Fitting a nanobody to the strands of a DUF4912 domain

Covering a patch of beta strands poses a problem of fit. A binder has to shield greasy side chains from water without crowding them, while accommodating the charged groups nearby. Here that patch belonged to a DUF4912 domain-containing protein from an unclassified Sulfurimonas, and the binder was a 121-residue nanobody. Every structure and every change in binding described here was computed, and none was measured.

Target sequence, possibly one domain of the protein: MNLRNKLVLMAVNPNSSFIYWEITDKTVEEFGVDPKNIELLFKLFDEKHHEILEFDSNFALGDYYINHENNHKAIYVKLFLKVGGRLQYILSSNIIKTLDKTIKSSKHSNLIDDGISENLIYTSTLLGGR

Starting nanobody: QVQLQESGGGLVQAGGSLRLSCAASGTTVGDNVFGWYRQAPGKEREFVAAIFPGGGTFYADSVKGRFTISRDNAKNTVYLQMNSLKPEDTAVYYCAVVAFDPLVDRPPQYWGQGTQVTVSS

Folding the sequences together gives this model.
């Protein structure tokens, strides 16, 4: 049983990434939308918070292969639920970076760059806070 | 609190096989997205493979058909079976997870310490 929404962005190569998502029926129902008839909008942003591209899906569980330019230092995705004529923000993905020659990690903690970090393909809690 | 411990690396001849393991604690392997990345000296870290909660998998083109990601939910462990190894596969291999933590509002990504794989010609 999965009671949480998920939006996971992972780098594949300099010009491509994939995104995985799960949106719960409870989340959709809280906004008065029928879980069997949803519309999701995904917006990809760069490090300056400029929108790079969009795509949509009608599936609460899915994945998508994103082709993008190799001229952004970092990218992340925001997911929205279409509710009537408006967009309802749901959550943001982790941040991934396009240029990194080194990975830093601690042997017993994955707090190195993941929770507070701006680096690499690490998850950033700062960006998820919007 | 999420911890990932890789094992199974080593020295192997070209054409050989290795199986990497990533033992997880503080998170559930079957409920989160796990991946393997690798980094050779002087190169950027590159994606290798991922496994999703529903069991779907995704592979980098350079390893497709040779590597298999899998998991054992009872042991809370993710695996990377590497067959037909080439010298170009030489790298430190890292396990990664994007794991939800009720004390954190965003899905942070965690990394293991890495395990060295060396493929001799």
């Amino acid at each position: 049983m999965n009671l949480r929404n998920k939006l996971v962005l992972m780098a594949v190569n300099p010009n491509s990434s994939f995104i995985y998502w799960e949106i719960t029926d409870k989340t959709v129902e809280e906004f008065g939308v029928d879980p069997k008839n949803i519309e999701l909008l995904f917006k990809l942003f760069d490090e300056k918070h400029h929108e790079i591209l969009e795509f949509d899906s009608n599936f609460a569980l899915g994945d998508y292969y994103i082709n993008h330019e190799n001229n952004h230092k970092a990218i992340y995705v925001k997911l929205f639920l279409k509710v009537g004529g408006r967009l309802q923000y749901i959550l943001s993905s982790n941040i991934i970076k396009t240029l990194d020659k080194t990975i830093k990690s601690s042997k017993h903690s994955n707090l190195i760059d993941d929770g507070i970090s701006e680096n690499l393909i690490y998850t950033s809690t700062l960006l998820g806070g919007r | 609190q999420v911890q990932l411990q890789e094992s199974g690396g080593g020295l192997v001849q070209a054409g050989g096989s290795l199986r990497l393991s990533c033992a997880a604690s503080g998170t559930t392997v079957g409920d989160n997205v796990f991946g393997w990345y690798r980094q050779a000296p002087g190169k950027e870290r590159e994606f290798v493979a991922a496994i999703f909660p529903g069991g779907g998998t995704f592979y980098a083109d350079s390893v497709k058909g040779r590597f298999t990601i899998s998991r054992d939910n009872a042991k809370n462990t993710v695996y990377l079976q590497m067959n037909s190894l080439k010298p170009e596969d030489t790298a430190v291999y890292y396990c990664a997870v994007v794991a939800f933590d009720p004390l954190v509002d965003r899905p942070p990504q965690y990394w293991g310490q890495g395990t060295q794989v060396t493929v001799s010609s």

Numbering runs sequentially along each chain, with no antibody scheme. At the start, the binder's V33 and V98 lay against target V8, its Y37 against M10, and its CDR2 residues F52 and F58 against F18. Each mutant was built on the running best and compared with it.

The first mutant combined G to K at position 56 in CDR2 with P to F at position 107 in CDR3, and it came out ahead in the prediction. G56 had held no steady contact, whereas the lysine formed a salt bridge with target D63. P107 had only grazed target N94, whereas the phenylalanine lay against K6, whose long hydrocarbon stem can support a ring. The pose shifted, bringing binder V33 onto target F18. Either edit could have been responsible, and both were carried forward.

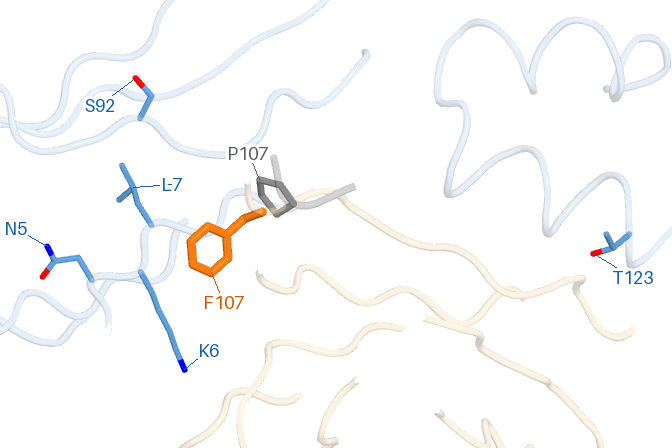
P to F at position 107 near target K6 and L7, with the old side chain gray, the new one orange and target residues blue. Each close-up shows one of several predicted models, with close polar atoms joined by dashes; the description keeps to bonds found in a majority of the models.

G to R at position 35 in CDR1 fell far behind in the prediction. The glycine had just brushed target M10, and the mutant had no reliable pose. There was probably too little room for a long, charged side chain.

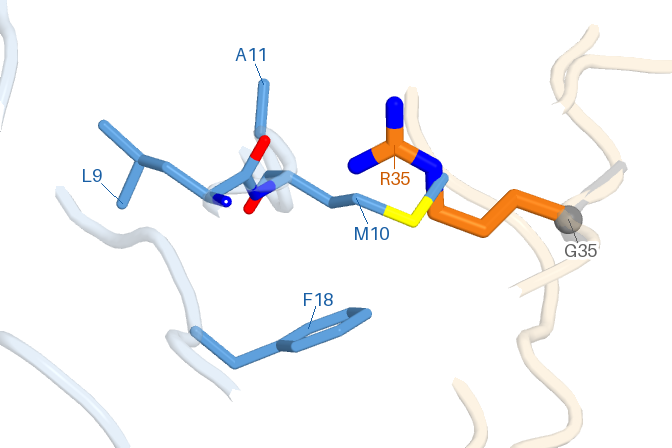
G to R at position 35, laid onto the earlier pose, with target M10, A11 and F18.

With Y to L at position 110 in CDR3, predicted affinity was lower. Neither residue touched the target steadily, although the pose moved and binder V33 left target F18. The tyrosine may have helped shape the loop.

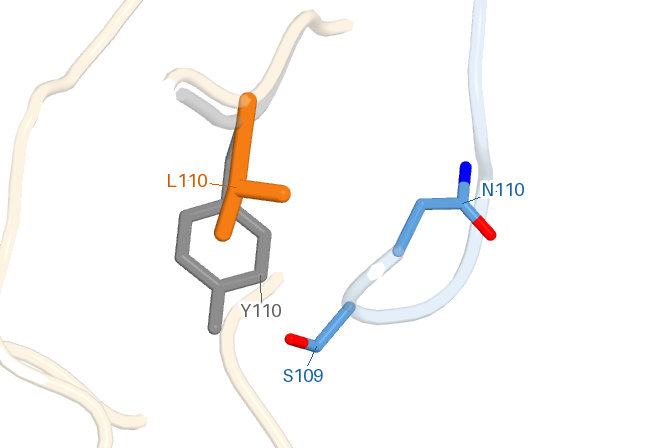
Y to L at position 110, with the old binder laid onto the new pose, near target S109 and N110.

G to Y at position 35 gave a much lower predicted affinity. No dependable pose emerged when a ring replaced the glycine beside target M10. Since tyrosine is uncharged, size seemed the likelier problem at this position.

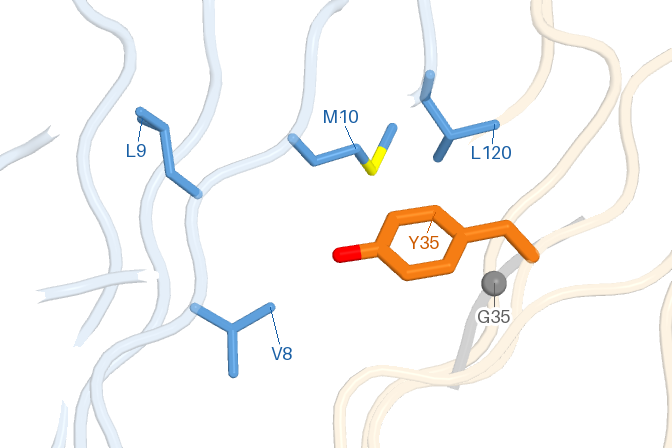
G to Y at position 35, with target V8, L9 and M10.

F to W at position 107 left predicted affinity about the same. The larger ring kept the contact with target K6 and also reached R4, while binder V33 slipped off target F18. This spot apparently accepted either aromatic, and phenylalanine stayed.

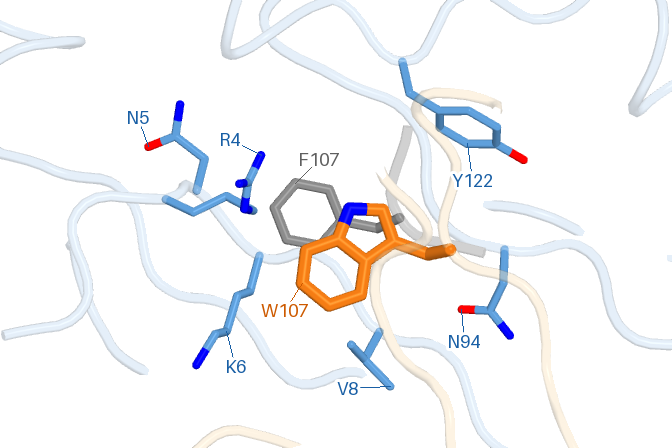
F to W at position 107, with target R4, K6 and N94.

Pairing F to L at position 58 with D to M at position 101 put the design behind in the prediction. Leucine still touched target F18 and Y65, and CDR3 position 101 had no steady partner before or after. In the shifted pose, binder P53 reached target K6, but D31 lost its backbone hydrogen bond to that lysine and V33 left target F18 and Y20.

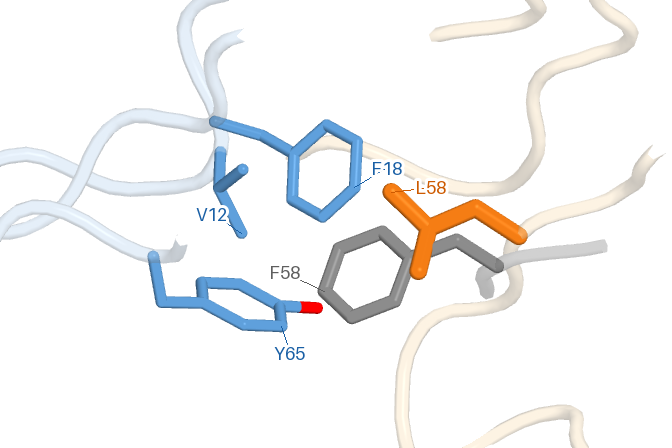
F to L at position 58 in the double mutant, with target V12, F18 and Y65.

On its own, F to L at position 58 came out about level in the prediction and was not kept. Leucine held target F18 but lost Y65, and binder F52 replaced Y37 against target M10. The ring thus seemed dispensable, which pointed to the methionine at 101, alone or in combination, as the cause of the previous setback.

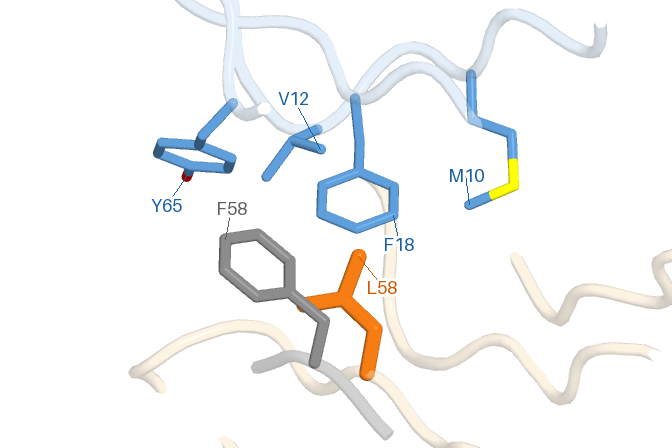
F to L at position 58 alone, with target M10, F18 and Y65.

Predicted affinity dropped with P to Y at position 53 in CDR2. Proline had rested on target Y20, and tyrosine added K6 and V8. However, the binder shifted, losing the D31 hydrogen bond and the V33 contacts with target F18 and Y20. The ring may have won its contacts by displacing CDR1.

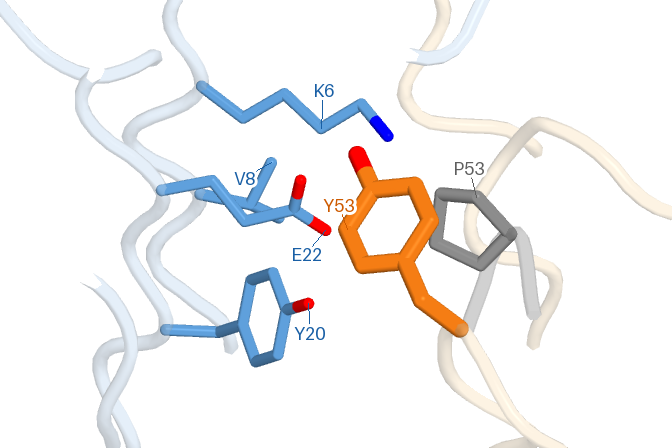
P to Y at position 53, with target K6, V8, Y20 and E22.

Q to S at position 109 in CDR3 made no clear difference to the prediction, so glutamine stayed. It had only skimmed target M10, N94 and I96, and serine made no steady contact. Those light touches appeared to matter little, as did a backbone hydrogen bond lost between binder F47 and target V12.

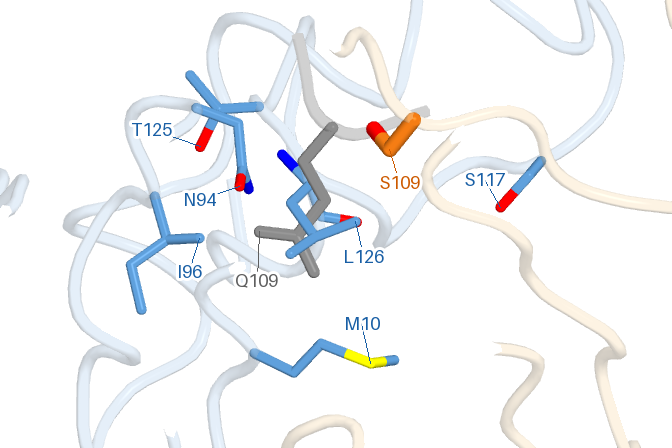
Q to S at position 109, with target M10, N94 and I96.

D to Y at position 101 came out far behind in the prediction, with no trustworthy pose. The aspartate had no steady target contact, so no lost interaction explained this. Taken with the methionine result, it suggested that the loop suited a small, acidic residue better than a large, hydrophobic one.

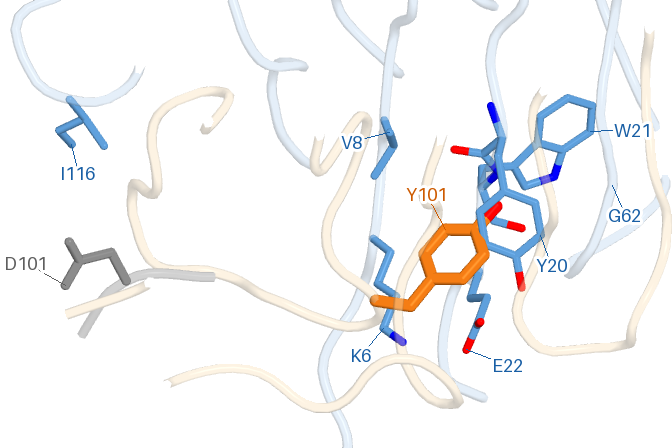
D to Y at position 101, laid onto the earlier pose, with target K6, Y20 and E22.

For V to S at position 98 in CDR3, predicted affinity was far lower. Valine had nestled against target V8, M10 and N94, while the serine mutant found no convincing pose. A small hydroxyl group was probably a poor cover for this largely greasy spot.

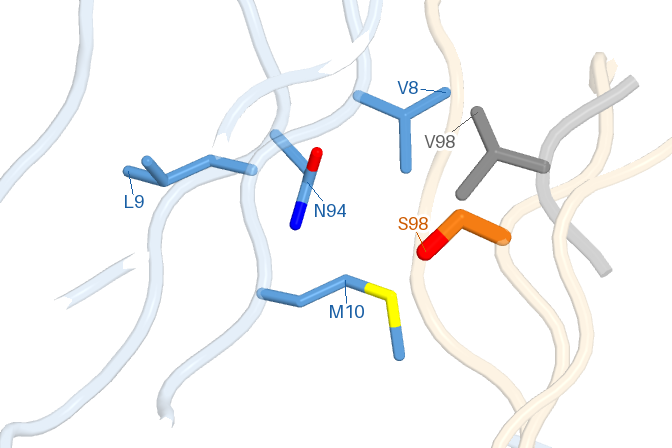
V to S at position 98, with target V8, M10 and N94.

Together, Q to K at position 109 and Y to I at position 110 landed far behind in the prediction. The original pair had made only faint contact, and the mutant could not be placed reliably. Replacing Y110 had been costly before, but its share here could not be separated from that of the new charge.

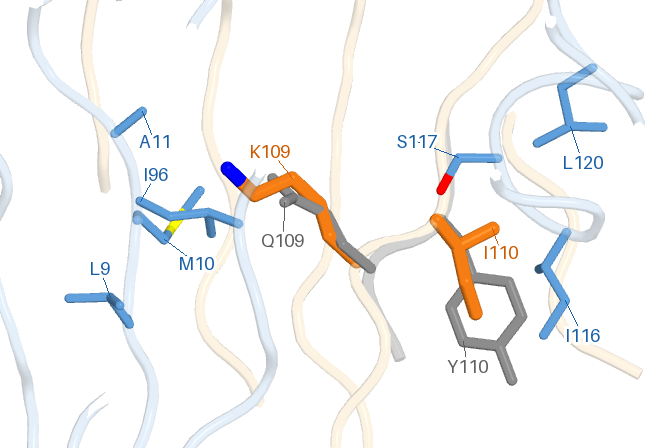
Q to K at position 109 and Y to I at position 110, laid onto the earlier pose, with target M10, I96 and L120.

P to E at position 102 in CDR3 raised predicted affinity and became the running best. Neither residue contacted the target steadily, but the pose shifted and binder R106 settled against target E118 and Y122, while framework contacts with target A11 and V12 loosened. Removing the rigid proline may have let the loop reach these helical residues.

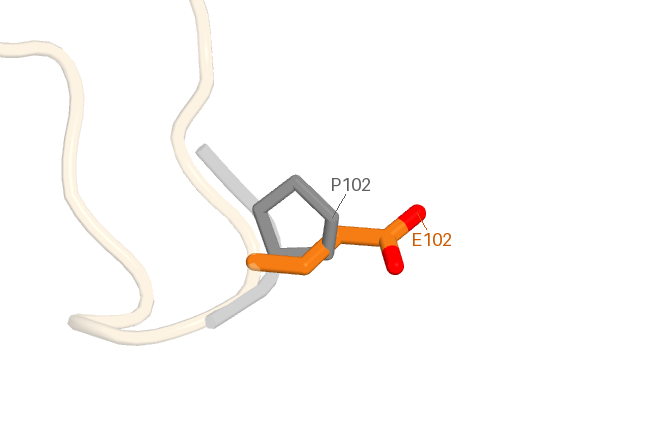
P to E at position 102, with the old binder laid onto the new pose and no target residue close enough to draw.

P to E at position 108, also in CDR3, came out ahead in the prediction and was kept. The proline had no steady partner, and the glutamate sat near target E118, a pairing of like charges that would normally repel. As the pose adjusted, though, binder E102 formed a salt bridge with target R4, and binder F107 traded R4 for N94. These indirect gains may have outweighed the repulsion.

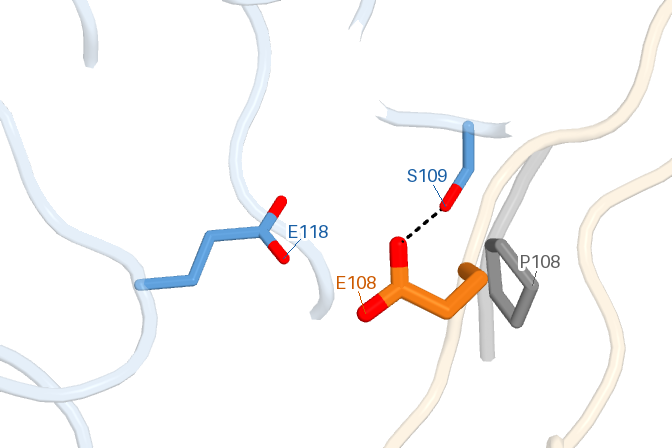
P to E at position 108, with target S109 and E118.

G to S at position 35 lowered predicted affinity. Serine lacked even glycine's faint touch on target M10. Binder Y37 lost that methionine too, while F52 gained it and left target D63. Even a small side chain seemed to disturb the packing here, though less severely than the large ones.

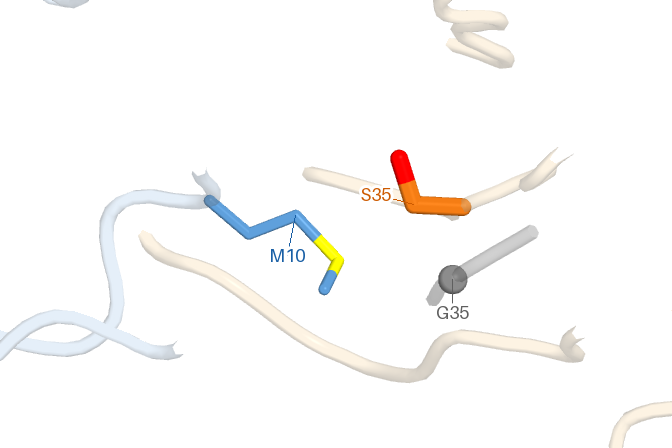
G to S at position 35, with target M10.

A mutant with F to N at position 52 and K to G at position 56 finished behind in the prediction. F52 had touched target F18, Y20 and D63, but asparagine kept only Y20, and glycine gave up the salt bridge to D63. Binder F58 moved onto D63, yet could not offer it a positive charge. Either loss could have mattered.

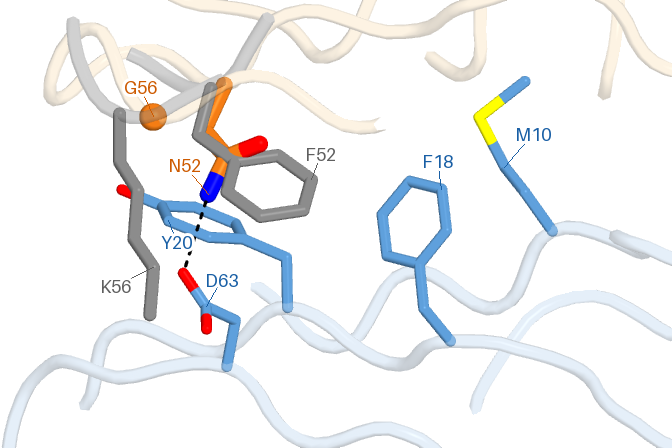
F to N at position 52 and K to G at position 56, with target F18, Y20 and D63.

The best design overall carried K56, E102, F107 and E108. Its modelled interface was confident, and it came out far ahead of the start in the prediction.

Final nanobody: QVQLQESGGGLVQAGGSLRLSCAASGTTVGDNVFGWYRQAPGKEREFVAAIFPGGKTFYADSVKGRFTISRDNAKNTVYLQMNSLKPEDTAVYYCAVVAFDELVDRFEQYWGQGTQVTVSS

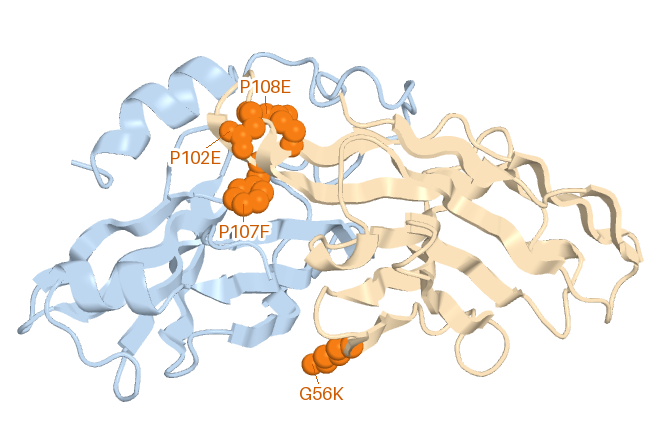
The final complex, with the target pale blue, the binder pale orange and side chains that differ from the start as orange spheres.

For this target, the predictions favored a close hydrophobic cover over V8, M10, F18 and Y20. The binder supplied it through V33, Y37, F52, P53 and V98, with the clearest evidence for valine at 98, proline at 53 and glycine at nearby 35. Position 107 took either aromatic tried against target K6, and position 58 tolerated leucine. Around that core, the favored design paired K56 with target D63 and E102 with target R4, and kept D31's backbone hydrogen bond to target K6. The contributions of K56, F52 and F107 were never isolated.

The predictions also preferred glutamate to proline at binder positions 102 and 108, probably through the placement of CDR3. They argued against adding a side chain at 35, a bulky ring at 53 or a small polar residue at 98, and against swapping D101 for a large hydrophobic residue or Y110 for an aliphatic one, even though neither held the target directly.